The binder covered a patch of strands and adjoining loops on its target, a YopX protein domain-containing protein from Lachnospiraceae. This surface mixed hydrophobic side chains with charges of both signs. The binder was a nanobody, numbered here sequentially along its chain.

Target sequence: MRIRGFNEKKQEWVIIEITDGGAMVGLENWYDIASCSVGVSTEKADMRGKEVFQGDIILSYSTDIEMEIKYGCYQSYCPEDKCVMNNIGFYAVGETLKDMPIGPLDEYAIVIANTYGK

Starting nanobody: QVQLQESGGGLVQAGGSLRLSCAASGSNFINLNFGWYRQAPGKQRELVAVITNRYIVYADSVKGRFTISRDNAKNTVYLQMDSLRPEDTAVYYCNARDRNRPGAHYWGQGTQVTVSS

The two are predicted to dock like this:
């Protein structure tokens, strides 16, 4: 699991990684982090190969719609079960009101910004 | 249905320039988003540049050297490639996505670019 945060003193993004064994890598750089900048990696890349994090703003190459990548509870419709399902995970939110799963980000997504602005 | 035809590839010395063209036919050009991709032998196809109504985006490896543009009157998209390097050697493909036809995507046949040192 990879987590980013913005170091306000150095004016740079830092990443920590929690390994499968539970060890934390990069913790020595995790100081003066703006709390509103913190985001968990989707562990997926966009169309350019850029790693995509919670809080990123992506452009859909297919639809030209901007969306924010979020993590949490969202609703989706399952046609096979004919019901609305509650899901926990990464999802995308756009100018439309309907939340959606992120899917294969490397097929359509281009990171253009993030909610922190740096 | 959209048809894409690339042209302008060839052999060039490192530091040189080429301009690729992608002529589009068979649909409403202004509703298309365009991308240039490239594939070197033995490698996965990678994004080079994208042009939409709102954004132009480049791969980091080509930013500052390549310029994507479109001419709506000629239904053509261009990739101006300057300061070429041997690692830019690949087959370059034009891709289009129709914003009004979900799931539709179109590929050209590709044009070879070879950069000699």
């Amino acid at each position: 699991m990879r987590i980013r945060g913005f170091n306000e003193k150095k004016q740079e993004w830092v990443i920590i990684e929690i390994t499968d064994g539970g060890a934390m890598v990069g913790l020595e750089n995790w100081y003066d982090i703006a709390s509103c900048s913190v985001g968990v990696s989707t562990e997926k890349a966009d169309m350019r190969g850029k790693e995509v994090f919670q809080g990123d703003i992506i452009l859909s190459y297919s639809t030209d719609i901007e969306m924010e990548i979020k993590y949490g509870c969202y609703q989706s419709y399952c046609p096979e079960d004919k019901c609305v399902m509650n899901n926990i995970g990464f999802y995308a939110v756009g100018e439309t009101l309907k939340d959606m799963p992120i899917g294969p980000l490397d097929e359509y997504a281009i990171v253009i910004a993030n909610t922190y602005g740096k | 249905q959209v048809q894409l035809q690339e042209s302008g590839g060839g052999l060039v010395q490192a530091g040189g320039s080429l301009r690729l063209s992608c002529a589009a036919s068979g649909s409403n050009f202004i509703n298309l988003n365009f991308g240039w991709y490239r594939q070197a032998p033995g490698k996965q196809r990678e994004l080079v540049a994208v042009i939409t109504n709102r954004y132009i985006v480049y791969a980091d490896s080509v930013k500052g050297r390549f310029t994507i543009s479109r001419d709506n009157a000629k239904n053509t998209v261009y990739l101006q490639m300057d300061s070429l390097r041997p690692e830019d050697t690949a087959v370059y493909y034009c891709n289009a996505r129709d914003r009004n036809r979900p799931g539709a995507h179109y590929w050209g046949q590709g044009t070879q670019v070879t950069v000699s040192s």

All structures were modelled, and every verdict on binding is a prediction drawn from a computed interface, not a measurement. Each design was made from, and compared with, the best so far, called the parent.

## Design 1: Y55L

Binder Y55, in CDR2, lay against target L59, E66 and I112 and hydrogen-bonded to E66. Predicted binding improved with Y55L. The leucine kept only the contact with L59, but binder R54 now reached L59 too, and binder R99 formed a salt bridge with target D64. Removing the rigid ring may have let these neighbours settle. This design became the parent.

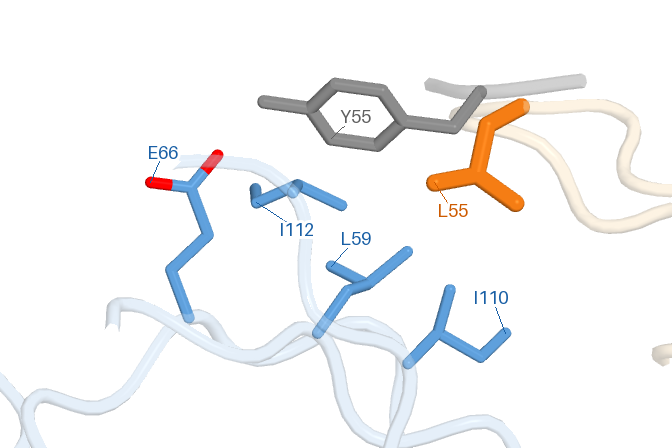
Y55L beside target L59, E66, I110 and I112, with the old side chain gray, the new one orange and target residues blue. Only one of the repeated predictions is pictured each time, with dashes for its possible hydrogen bonds; the text goes by what most predictions agree on, which may be fewer bonds.

## Design 2: T52Y/N95T/R97G

Binder T52 hydrogen-bonded to target D64. In CDR3, N95 bonded to target Y61, while R97 rested on Y61 and S62 and bonded to S62 and the E107 backbone. With T52Y/N95T/R97G, the modelled complex seemed far more loosely bound. No reliable pose emerged. Disturbing so much of the polar network probably mattered, though no single mutation could be blamed.

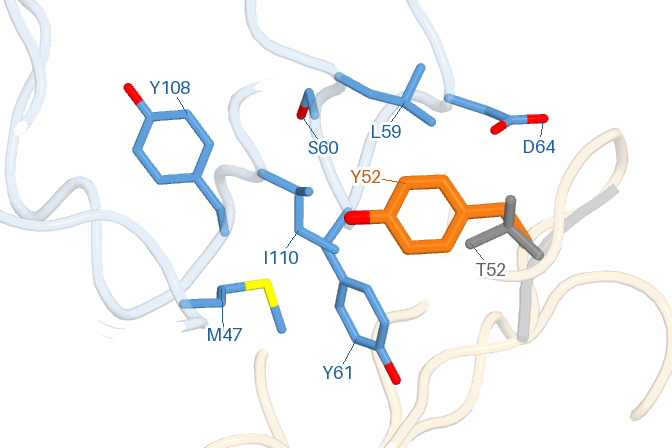
T52Y among target L59, S60, Y61, D64 and I110.

## Design 3: N53S/R54K/V57S

In CDR2, N53 grazed target D64, R54 lay along L59, D64 and E66 with a salt bridge to E66, and V57 touched target R48 and I110. Introducing N53S/R54K/V57S left predicted binding about steady. S53 hydrogen-bonded to D64 and S57 to R48, while K54 lost the salt bridge. The new bonds apparently offset the lost charge pairing and packing, and the parent was retained.

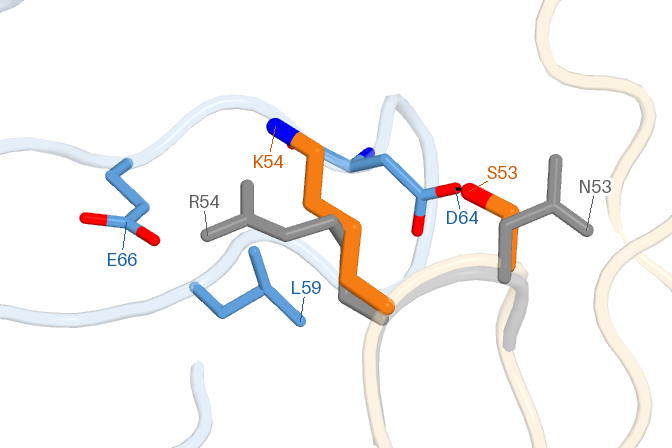
R54K and N53S near target L59, D64 and E66.

## Design 4: N95M

Binder N95 hydrogen-bonded to target Y61 through both backbone and side chain. N95M severely impaired predicted binding, and the nanobody could no longer be placed with confidence. Methionine is longer than asparagine and lacks its amide, so this lone mutation suggested that the site needed a compact hydrogen-bonding group.

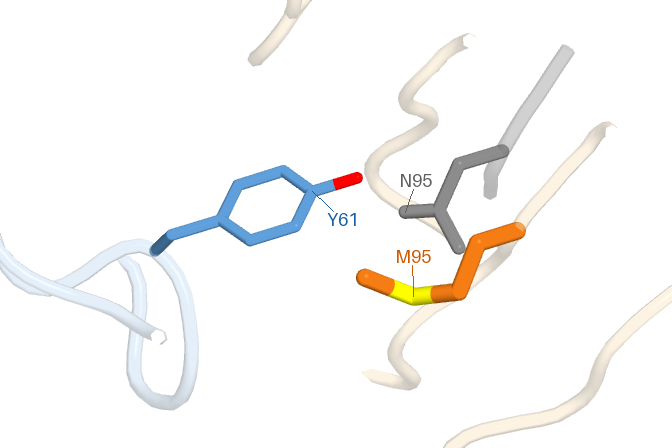
N95M next to target Y61.

## Design 5: T52I/V57I

Binder T52 bonded to target D64, and V57 sat against target R48 and I110. With T52I/V57I in place, the binder was predicted to underperform the parent. I52 traded the hydrogen bond for packing on L59, Y61 and D64, while I57 found no new partners. Binder R54 also lost its hold on L59 and D64. Those losses may have outweighed the added packing, but the two mutations could not be judged separately.

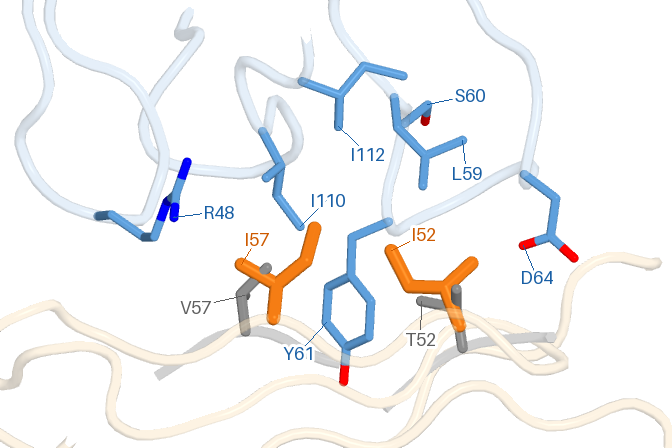
T52I and V57I with target R48, L59, Y61, D64 and I110.

## Design 6: L55I/N95G/R97N

Binder L55 touched target L59, N95 bonded to Y61, and R97 spanned Y61, S62 and E107. Predicted binding worsened sharply with L55I/N95G/R97N, leaving no trustworthy pose. Glycine removed the amide at 95, and asparagine lacked arginine's reach at 97. These seemed likelier causes than the exchange of leucine for its isomer.

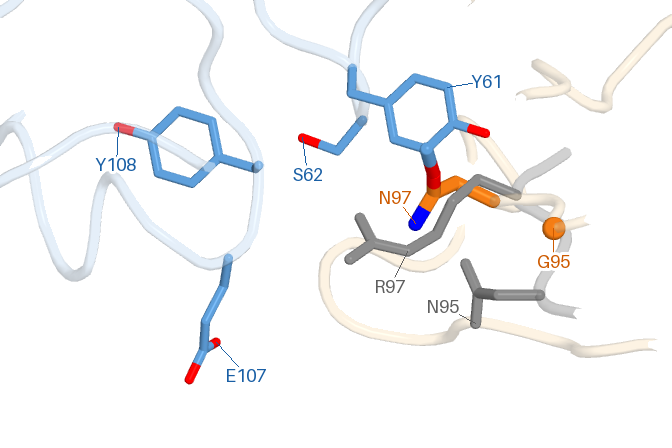
R97N and N95G near target Y61, S62, E107 and Y108.

## Design 7: G35F/R97T

Binder G35, in CDR1, made a backbone hydrogen bond to target Y61, and R97 lay against the same tyrosine while bonding to S62 and E107. With G35F/R97T, the computed complex seemed much more loosely bound. Its arrangement was uncertain. A ring in place of glycine could have crowded Y61, and threonine was probably too short to replace arginine. Either might have sufficed.

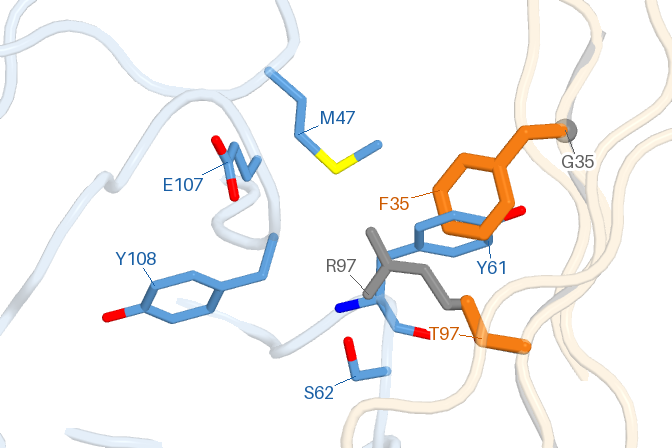
R97T and G35F, laid onto the parent's pose, with target M47, Y61, S62 and E107.

## Design 8: T52D/Y58K

Binder T52 bonded to target D64, whereas Y58 only brushed target R48 in this parent. Introducing T52D/Y58K gave far looser predicted binding, without a dependable pose. Each mutation put a charge near one of the same sign, aspartate by D64 and lysine by R48, so repulsion was a plausible cause.

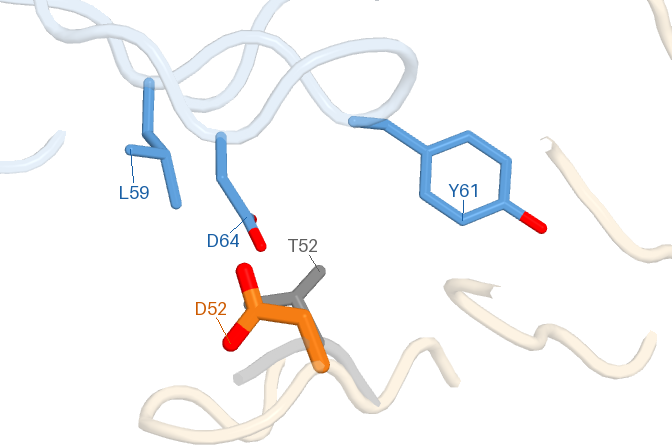
T52D, laid onto the parent's pose, beside target L59, Y61 and D64.

## Design 9: N95W

Binder N95 still held target Y61 through its amide and backbone. N95W greatly impaired predicted binding, and the model settled on no convincing complex. Tryptophan can donate a hydrogen bond, but its large indole probably could not reproduce the geometry of the small amide.

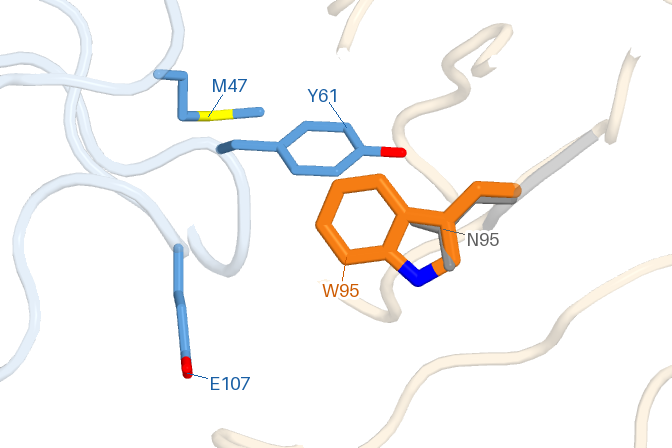
N95W, laid onto the parent's pose, near target M47, Y61 and E107.

## Design 10: T52I/L55R/H105D

Binder T52 bonded to target D64, L55 touched L59, and H105, in CDR3, had no steady partner. With T52I/L55R/H105D in place, the binder was predicted to outbind the parent. I52 nestled against L59, S60, Y61 and D64, while R55 kept the L59 contact and added a salt bridge to E66. D105 stayed out of contact, and binder N95 gained packing on Y61.

As in design 5, binder R54 let go of L59 and D64, but here the new salt bridge may have compensated. Arginine plausibly suited this spot by offering a flexible hydrocarbon stem to the leucine and a charged tip to the glutamate. All three mutations were carried forward.

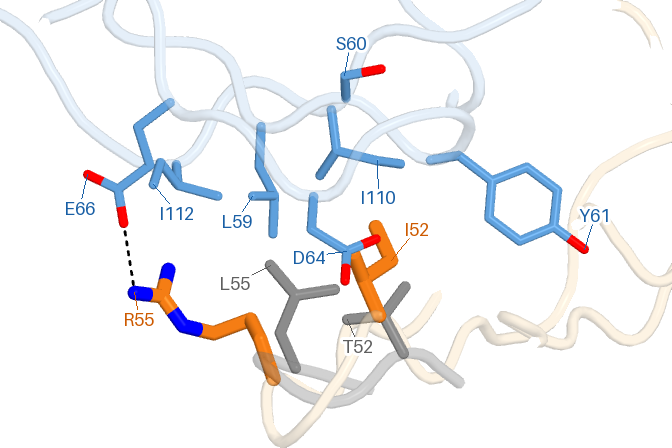
T52I and L55R with target L59, S60, Y61, D64 and E66.

## Design 11: I52H/D98Q/R99L

Binder I52 packed on target L59, S60, Y61 and D64. D98 grazed S62, and R99 lay on T63 and D64, forming a salt bridge with the latter. Predicted binding worsened greatly with I52H/D98Q/R99L. H52 added hydrogen bonds to D64 and the S60 backbone, and Q98 remained peripheral. However, L99 could not keep the salt bridge, and binder N95 lost its backbone bond and packing with Y61. The new polar contacts apparently did not repay these losses.

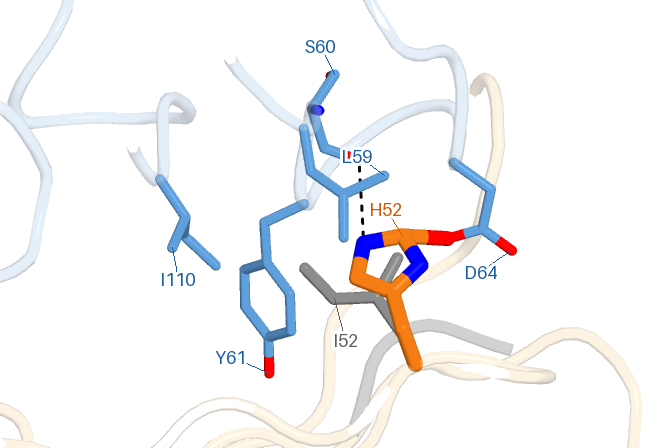
I52H beside target L59, S60, Y61 and D64.

## Design 12: F34N/V57Y

Binder F34, in CDR1, scarcely met target Y61, and V57 touched target R48 and I110. With F34N/V57Y, the modelled complex seemed more tightly bound. Y57 kept valine's partners and extended across L59 and I112, while N34 stayed marginal. Broader cover of this hydrophobic patch was the likely benefit, although the tyrosine was not tested alone. Despite bringing binder K63 near the like-charged target R48, this design became the parent.

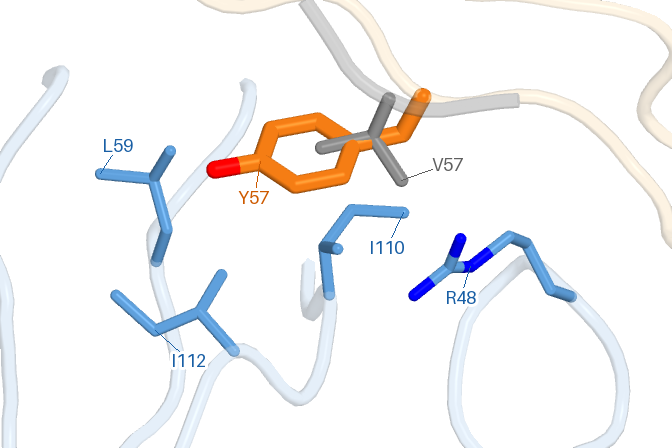
V57Y with target R48, L59, I110 and I112.

## Design 13: N95Y/D98S

Binder N95 both bonded to and packed on target Y61, while D98 lightly touched S62. Introducing N95Y/D98S gave much looser predicted binding and no credible pose. Since position 98 contributed little contact, the bulky replacement of the asparagine was the likelier cause, in keeping with designs 4 and 9.

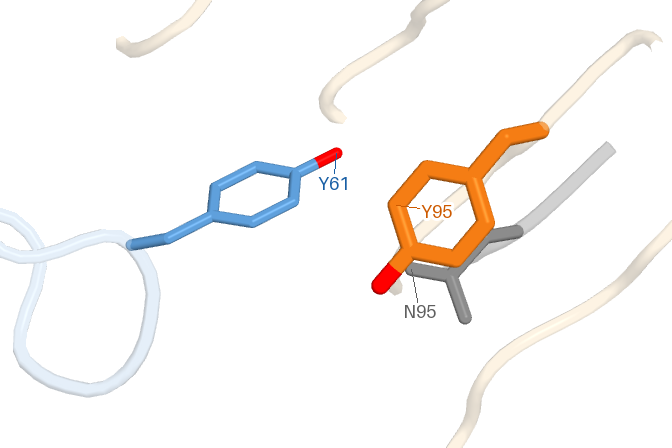
N95Y next to target Y61.

## Design 14: R55H/Y57R

Binder R55 touched target L59 and paired with E66, and Y57 covered target R48, L59, I110 and I112. R55H/Y57R impaired predicted binding. H55 kept L59 but lost the salt bridge. R57 gained a hydrogen bond to the I112 backbone, yet gave up L59 and brought its positive charge close to R48. Both mutations probably made the charges less complementary.

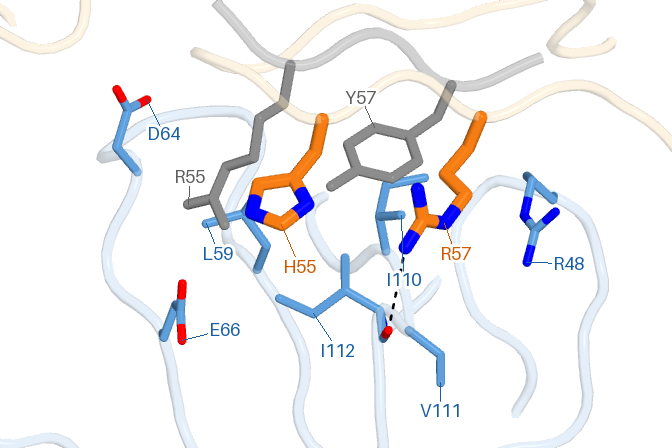
Y57R and R55H near target R48, L59, E66, I110 and I112.

## Design 15: V50F

Binder V50, in CDR2, sat against target Y61 and I110. With V50F in place, the binder was predicted to fall far short of the parent. The ring additionally reached R48, but binder Y58 and N95 lost their backbone bonds to R48 and Y61, respectively, and I52 came away from S60. The larger side chain seemed to wedge the surfaces apart.

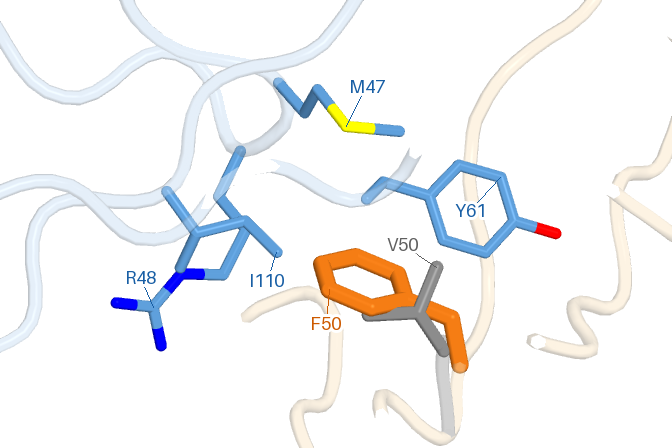
V50F among target M47, R48, Y61 and I110.

## Design 16: N53H/Y57D/D98N

Binder N53 and D98 made only glancing contact with target D64 and S62, respectively, whereas Y57 spread over R48, L59, I110 and I112. Predicted binding worsened markedly with N53H/Y57D/D98N. H53 and N98 remained marginal. D57 formed a salt bridge with R48 but left L59 and I112, and binder R55 gained contact with I112 while losing its bridge to E66. Pairing with R48 was apparently a poor exchange for these losses.

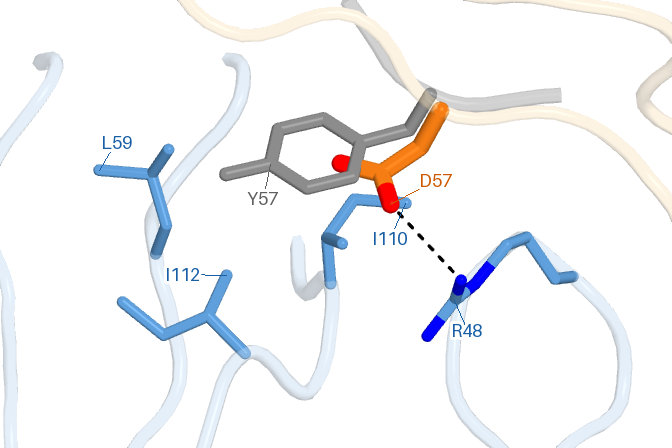
Y57D beside target R48, L59, I110 and I112.

## Design 17: I52E

Binder I52 rested on target L59, S60, Y61 and D64. With I52E, the computed complex seemed far more loosely bound. The nanobody adopted a different pose, in which E52 bonded to target T19 and the G21 backbone. A carboxylate was probably unwelcome between hydrophobic side chains and the acidic D64, as design 8 had also suggested.

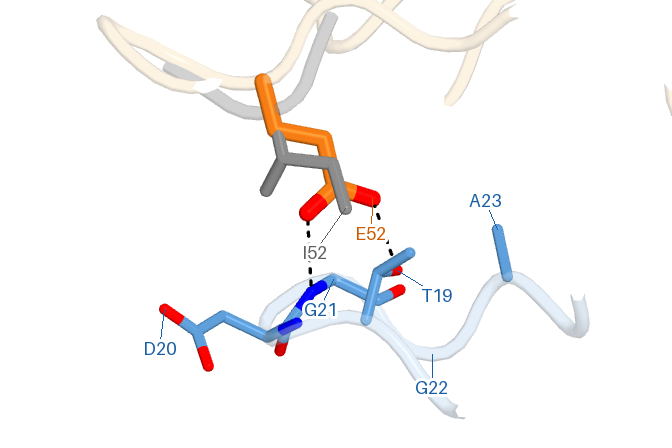
I52E near target T19, D20 and G21, with the parent laid onto the variant's pose.

## Design 18: I52T

I52T restored the starting residue where isoleucine had packed on target L59, S60, Y61 and D64. The reversion gave much looser predicted binding. T52 hydrogen-bonded to D64, as did binder N53 and R54, but its packing on L59, S60 and Y61 disappeared. Binder N33 and R99 also lost their links to D64. This single mutation isolated the value of isoleucine in this parent, where hydrophobic fit seemed to count for more than the threonine's hydrogen bond.

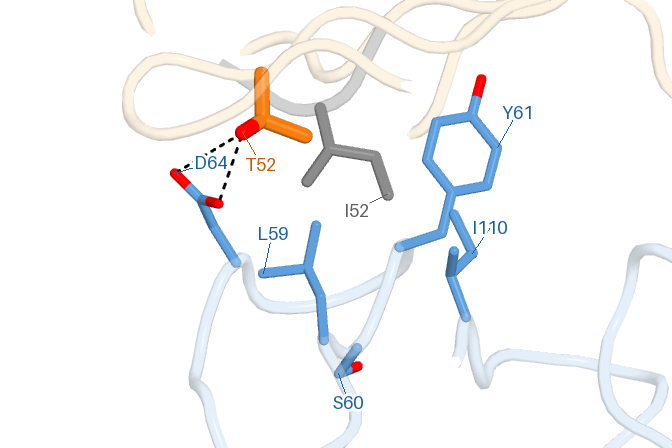
I52T with target L59, S60, Y61, D64 and I110.

## What the target wanted

The best design was design 12, which carried F34N/T52I/Y55R/V57Y/H105D relative to the start. It had a confidently modelled interface and was predicted to bind far better than the starting nanobody.

Final nanobody: QVQLQESGGGLVQAGGSLRLSCAASGSNFINLNNGWYRQAPGKQRELVAVIINRRIYYADSVKGRFTISRDNAKNTVYLQMDSLRPEDTAVYYCNARDRNRPGADYWGQGTQVTVSS

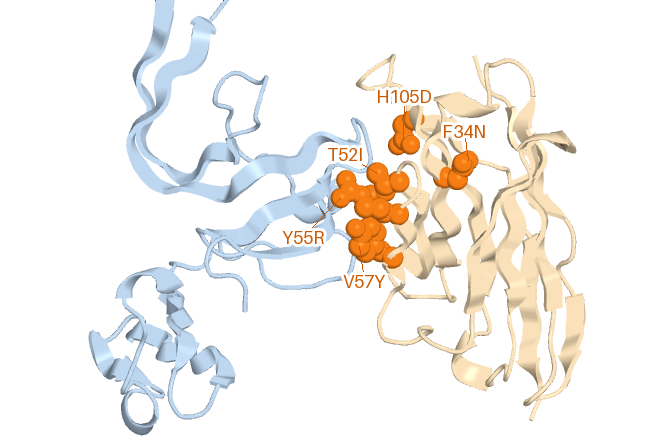
The final complex, with the target pale blue, the binder pale orange and side chains that differ from the start shown as orange spheres.

The predictions favored a close fit around target Y61, supplied by binder N33, G35, V50, N95 and R97. Position 95 appeared to need asparagine's compact amide, since every replacement tried fared badly, and valine suited position 50 far better than phenylalanine. Glycine at 35 and arginine at 97 also seemed worth keeping, though they were changed only alongside other residues.

Beside this core, the predictions favored hydrophobic cover with matching charges at its rim: isoleucine at binder position 52 against target L59 and Y61, tyrosine at 57 across L59, I110 and I112, and arginines at 55 and 99 facing target E66 and D64. They disfavored added bulk around Y61, an acid at 52, and designs with either charge at 57. New hydrogen bonds or salt bridges brought no predicted gain when they cost the packing on this hydrophobic patch.